Nanobody mutations against an Hfx-Cass5 domain protein

The starting design is a 125-residue nanobody that sits with all three CDR loops against a mostly helical surface of its target, an integron cassette Hfx-Cass5 domain-containing protein from Bacteroidota. All structures and binding effects here are computed, not measured, and may be mistaken.

Target sequence: MDIDHIEAIGINEQGQLYVKPCKKQFTLIWRSATQVHWNDTGSYLYSPKPTEWSYMDWYKHIVTVIADEYNCKLLVVNDTLWYSVDNELKGQIINFNSEL

Starting nanobody: QVQLVESGGGLVQAGGSLRLSCAASGFISSIVYMAWFRRAPGKEREFVAAINLFIGRTYYADSVKGRFTISRDHAKNTVSLQMNSLRPEDTAVYYCAAGGYGRRLLPLEEAWRYWGQGTRVTVSA

Predicted starting complex, target first:
């Protein structure tokens, strides 16, 4: 399985969680995954504003889809940047990554 | 962090059916996949089935496709394996596993972080 690091994780003004890989681009993700999208300009994966799923559920879904469809593990590292992500969610994401 | 307890094993005649259950505790926030593996006497553990707990997508070993069905019950934190059209070669200890990641790695025993103690299934001729 290929490994890429996460450059940034954030929540944008539309309330969408996004995950920016350091190296890989997932321009065709829409063919493979329900409700996981790619922004070409910013080079990031994003999901819809949560309604029934939590932000943590959407994070797990995004990284699982990439592992399943592209055989790539997206990892949080010490240099990962965090934007508008509260400490509770950040801790949940970090804990999930440590168990991969 | 996650404890898994299997149940439902027993003795059944060939052609019969059996339903296994796996109860998980401490599970909810850390796990995406759960699976069943089995170990026949003198053999390594082999993959049987897996399920993505969020979207419900299932995966099966070729030897059990069409005969076995893995399913989930969110309300009880359980995963079940319905085994139909059982054959003597299905005789094994069946293990529940959790914490797998990546569709292509699901068949690999080493990809799974948490394991139950197993439940014995014997299929007589």
């Amino acid at each position: 399985m290929d490994i890429d690091h996460i450059e940034a994780i954030g929540i944008n003004e539309q309330g969408q969680l996004y995950v920016k890989p350091c190296k890989k681009q997932f321009t065709l993700i829409w063919r493979s995954a329900t409700q996981v999208h790619w922004n070409d300009t910013g080079s990031y994966l994003y999901s819809p504003k949560p309604t029934e799923w939590s932000y943590m559920d959407w994070y797990k879904h995004i990284v699982t889809v990439i592992a399943d469809e592209y055989n790539c593990k997206l990892l949080v590292v010490n240099d990962t940047l965090w934007y508008s992500v509260d400490n509770e969610l950040k801790g949940q994401i970090i804990n999930f990554n440590s168990e991969l | 962090q996650v404890q898994l307890v299997e149940s439902g094993g027993g003795l059944v005649q060939a052609g019969g059916s059996l339903r296994l259950s796996c109860a998980a505790s401490g599970f909810i926030s850390s796990i995406v996949y759960m699976a069943w593996f089995r170990r026949a006497p003198g053999k390594e553990r082999e993959f049987v089935a897996a399920i993505n707990l969020f979207i419900g997508r299932t995966y099966y070993a070729d030897s059990v496709k069409g005969r076995f069905t893995i399913s989930r019950d969110h309300a009880k934190n359980t995963v079940s394996l319905q085994m139909n059209s059982l054959r003597p070669e299905d005789t094994a200890v069946y293990y529940c596993a959790a914490g797998g990641y990546g569709r292509r790695l699901l068949p690999l025993e080493e990809a799974w972080r948490y394991w139950g103690q197993g439940t014995r299934v014997t299929v007589s001729a």

Residues are numbered sequentially along each chain, not by an antibody scheme. In CDR1, V32 rests against the target's K60, T64 and F96, and Y33 hydrogen-bonds to its D68. In CDR2, F54 lies against target W53, D57 and K60. CDR3 sets Y101 among target V63, T64, A67, K73 and L100, and pairs R103 with target E69. Each mutant is made from the parent sequence, the best design so far, and compared with it.

What does F54→I do in CDR2? It ranks far better and becomes the parent sequence. Where phenylalanine touches target W53, D57 and K60, isoleucine keeps only W53, and the neighbouring binder residue I55 now meets W53 too. The smaller side chain may let the loop settle with both isoleucines against the tryptophan.

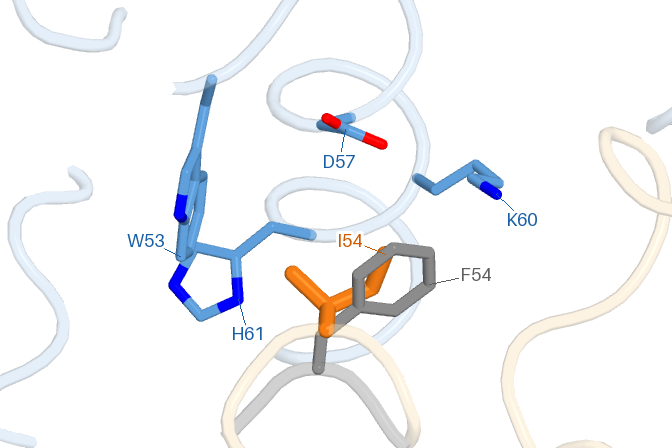
F54→I, with the old side chain in gray, the new one in orange, and target W53, D57, K60 and H61 in blue. Dashes in these pictures mark polar contacts in a single prediction; the text goes by what most predictions agree on, which may be fewer bonds.

How does Y101→H fare in CDR3? It is predicted to be very harmful, so Y101 stays. Tyrosine hydrogen-bonds to the backbone of target V63 amid broad side-chain contact, whereas the mutant cannot be placed reliably. Histidine is probably too short and polar to do both jobs.

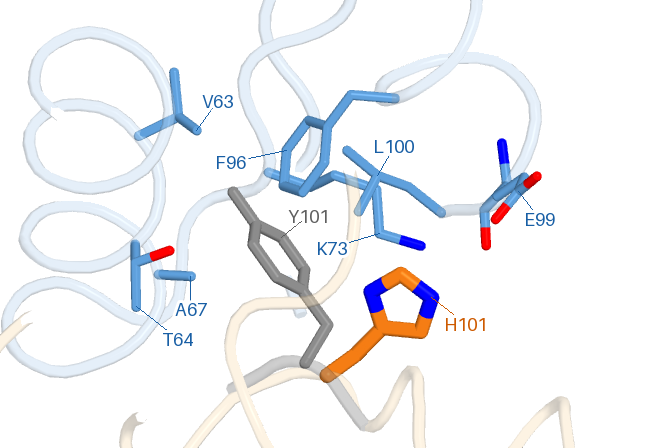
Y101→H laid onto the parent's pose, among target V63, T64, A67, K73 and L100.

What about G102→R, next along the loop? This mutant ranks far worse and is dropped. Glycine only grazes target M1, A67 and D68, and with arginine no dependable pose emerges. There may be little room for a side chain here.

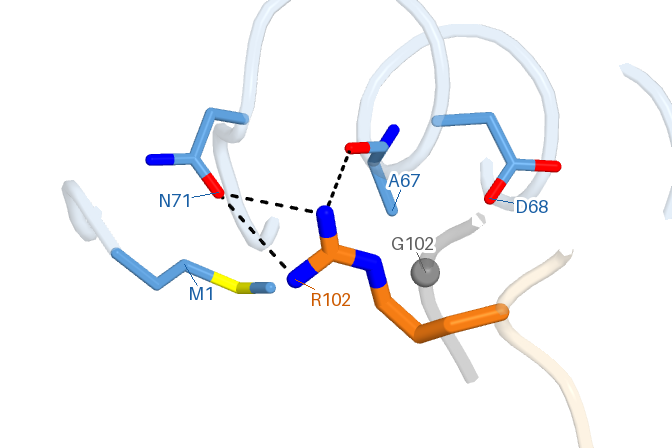
G102→R near target M1, A67, D68 and N71.

And G102→S? It is predicted to weaken binding greatly, and glycine remains. Serine brushes the same target residues as glycine, but binder Y101 loses its hydrogen bond to target V63 and its contact with V63 and T64. Even a small side chain seems to shift the loop, through crowding or by disfavouring a backbone shape open to glycine.

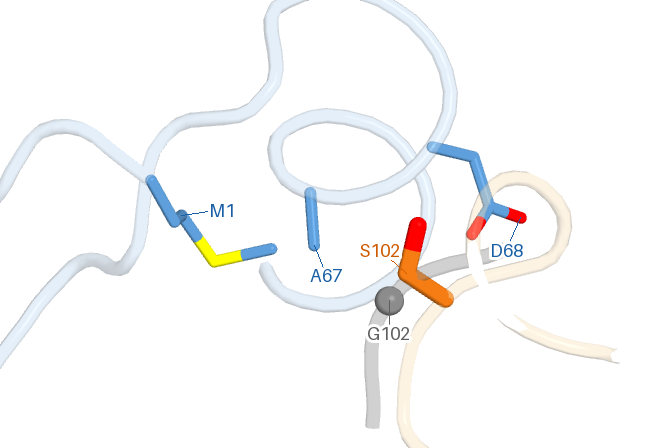
G102→S beside target M1, A67 and D68.

What happens with S29→D in CDR1? The mutant is predicted to bind much more weakly and is set aside. S29 hydrogen-bonds through its backbone to target K60, while the aspartate version has no trustworthy placement. Aspartate has the same backbone groups, so that contact alone does not explain the loss.

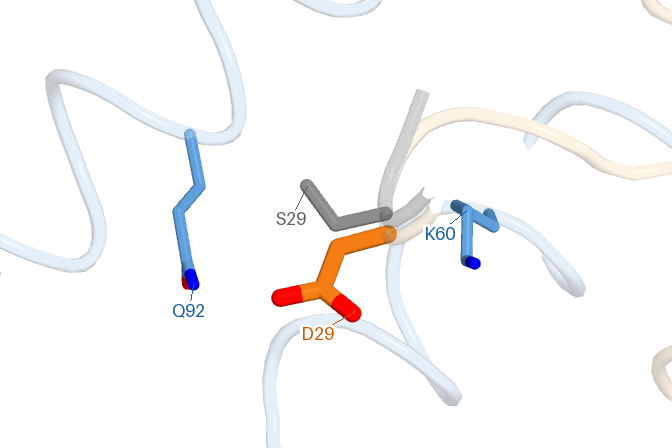
S29→D laid onto the parent's pose, near target K60 and Q92.

How does V32→M + R103→Y compare? It ranks far worse, and neither mutation is kept. In the parent, V32 nestles against target K60, T64 and F96, and R103 engages target D68 and E69. The mutant's pose is uncertain. A longer side chain at 32 or the lost charge at 103 could be responsible, and this pair cannot separate them.

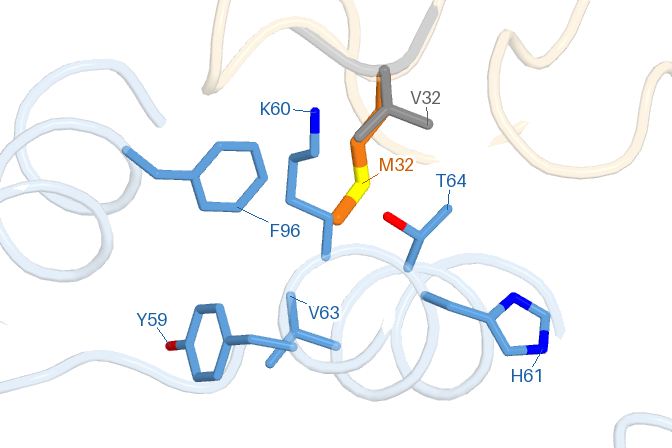
V32→M laid onto the parent's pose, among target K60, T64 and F96.

What is the effect of I54→V? It is predicted to be very harmful, so isoleucine stays. I54 leans on target W53, but the valine mutant finds no convincing position. Since phenylalanine also ranks far below isoleucine, the site seems to need a particular reach and shape, rather than simply less bulk.

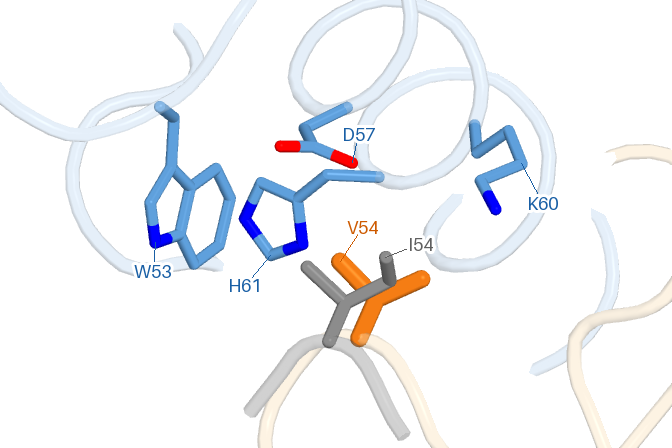
I54→V beside target W53, D57, K60 and H61.

Where does F27→K + G102→N rank? Far worse, leaving the parent sequence unchanged. F27 in CDR1 lightly touches target N95, G102 skims target M1, A67 and D68, and the mutant's contacts cannot be read reliably. The other mutations at 102 make asparagine a suspect, though lysine may contribute.

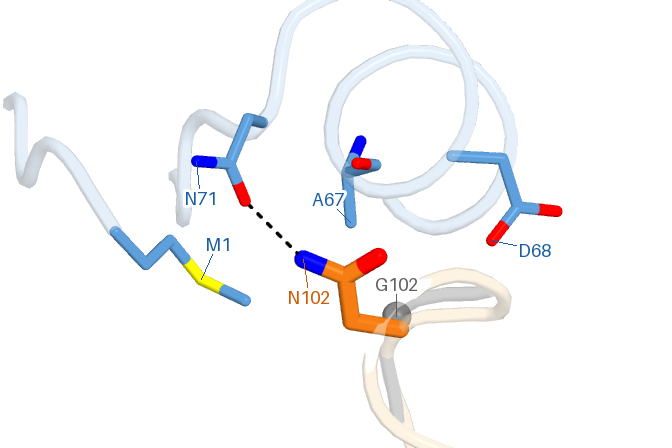
G102→N near target M1, A67, D68 and N71.

What comes of S30→R + Y101→S? The pair is predicted to weaken binding sharply and is discarded. In this parent, S30 only brushes target N95, F96 and E99, while Y101 is extensively engaged. No clear pose emerges for the mutant. Losing the tyrosine ring is a plausible cause, although its effect is not isolated.

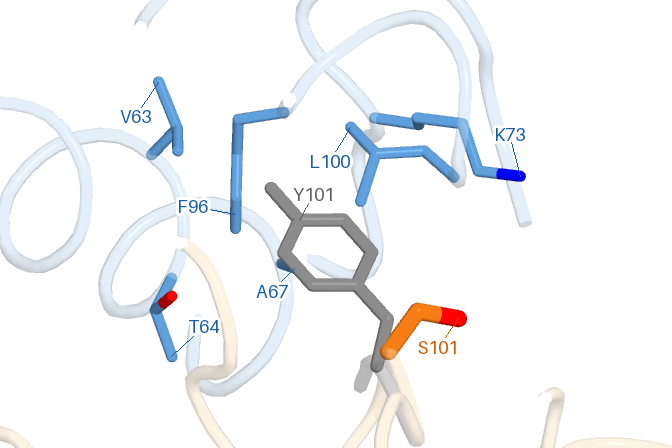
Y101→S laid onto the parent's pose, among target V63, T64, A67, K73 and L100.

How does S29→F do? It ranks worse, and serine is retained. Phenylalanine rests against target Q92, but the backbone hydrogen bond to target K60 is gone. The ring may pull CDR1 out of position for a contact worth less than the one lost.

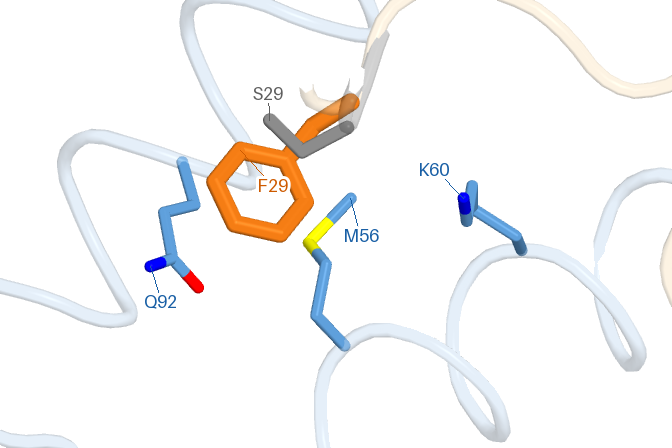
S29→F near target M56, K60 and Q92.

What does V32→I change? The mutant is predicted to bind much more weakly, so V32 stays. Valine fits against target K60, T64 and F96, whereas isoleucine leaves the binding arrangement in doubt. The two differ by a single methylene group, which suggests a tight space.

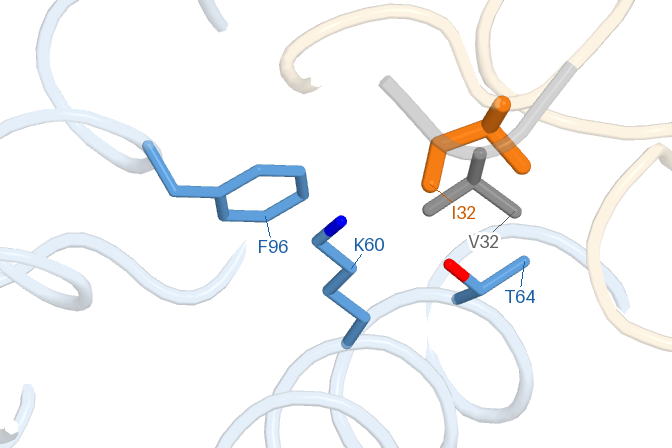
V32→I against target K60, T64 and F96.

What about Y33→R in CDR1? It ranks far worse and is not carried forward. Tyrosine both touches and hydrogen-bonds to target D68, and the mutant has no reliable pose. Arginine could in principle pair with aspartate, but opposite charge apparently cannot replace the ring's fit.

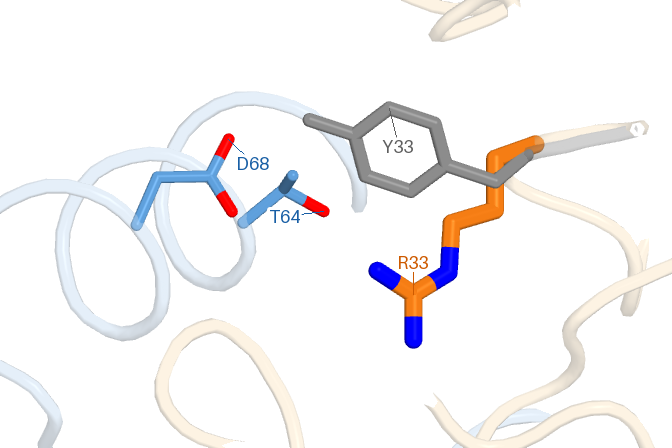
Y33→R laid onto the parent's pose, beside target T64 and D68.

How does R103→S fare in CDR3? It is predicted to be very harmful, and arginine remains. R103 lies along target D68, hydrogen-bonds to it through the backbone and forms a salt bridge with target E69. The mutant's placement is unclear, probably because serine offers neither the length nor the charge.

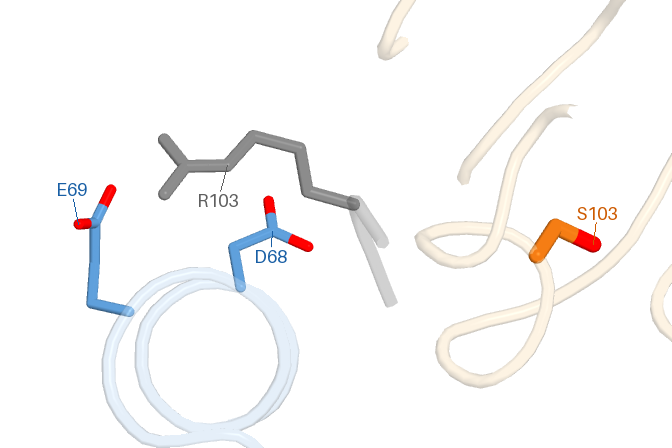
R103→S laid onto the parent's pose, beside target D68 and E69.

And Y33→D? It is predicted to weaken binding greatly, so tyrosine is kept. The parent's hold on target D68 gives way to an uncertain pose. Aspartate may repel D68, but since arginine also fares badly, the missing ring and hydroxyl are the likelier shared cause.

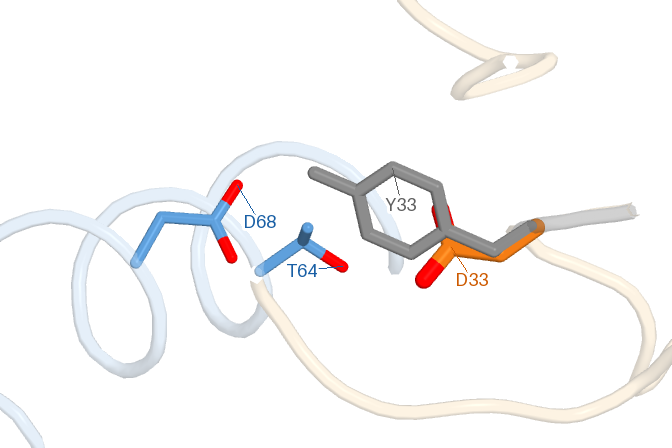
Y33→D laid onto the parent's pose, beside target T64 and D68.

What happens with Y101→T + Y114→R, both in CDR3? The mutant ranks far worse and is dropped. In the parent, Y101 bonds to the backbone of target V63, and Y114 touches and hydrogen-bonds to target E99. The mutant cannot be positioned with confidence, and losing either tyrosine could account for that.

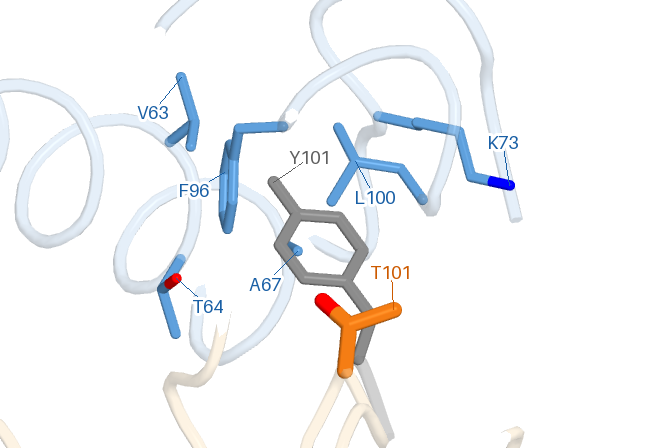
Y101→T among target V63, T64, A67, K73, F96 and L100.

How does R57→H + R104→H compare? It ranks better and becomes the parent sequence. R57 in CDR2 only grazes target E69 in the preceding parent, and H57 makes no lasting contact. In CDR3, R104 rests on target N71, whereas H104 just brushes target D68. These contacts do not explain the gain, and neither mutation can be credited alone.

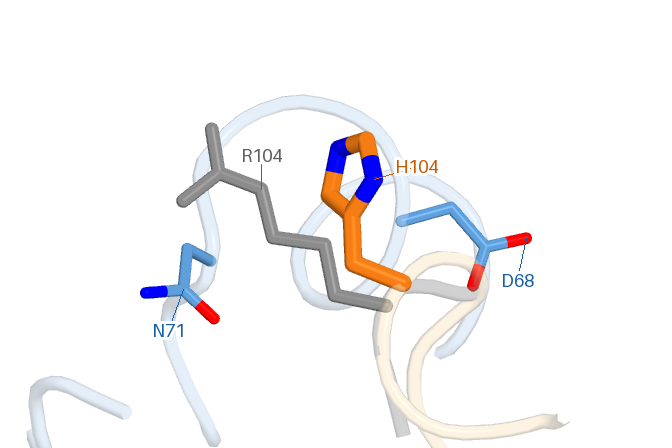
R104→H near target D68 and N71.

The best design overall carries F54→I + R57→H + R104→H. It ranks far better than the start, with moderate confidence in its predicted interface.

Final nanobody: QVQLVESGGGLVQAGGSLRLSCAASGFISSIVYMAWFRRAPGKEREFVAAINLIIGHTYYADSVKGRFTISRDHAKNTVSLQMNSLRPEDTAVYYCAAGGYGRHLLPLEEAWRYWGQGTRVTVSA

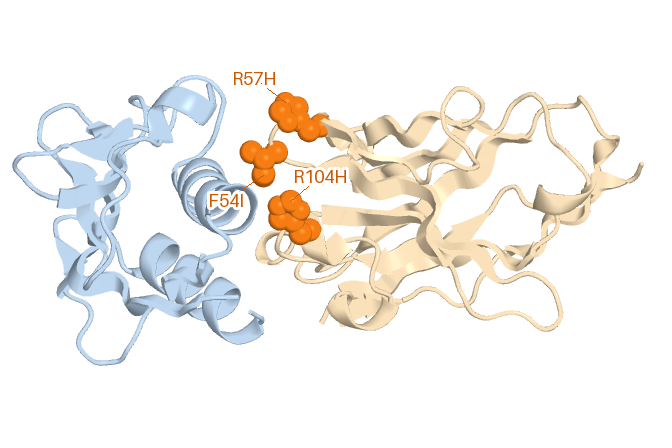
The final complex, with the target in pale blue, the binder in pale orange and the side chains that differ from the start as orange spheres.

What does this target want from a binder? The predictions favor close-fitting side chains along its helices. Binder position 101 calls for tyrosine, reaching the backbone of target V63, with glycine beside it at 102. Position 32 suits a compact valine against target K60, T64 and F96. The target's acidic D68 and E69 are best met by tyrosine at 33 and arginine at 103, and its W53 by isoleucine at 54, alongside binder I55. In the final model, the backbones of binder S29 and I31 hold target K60, while binder S30, R113 and Y114 hydrogen-bond to target E99. Histidines at 57 and 104 are favored as a pair, despite making little contact.

The predictions argue against adding a side chain at 102, enlarging V32, using phenylalanine or valine at 54, putting aspartate or phenylalanine at 29, or giving up Y33, Y101 or R103. On this surface, even chemically conservative mutations can carry a large predicted cost.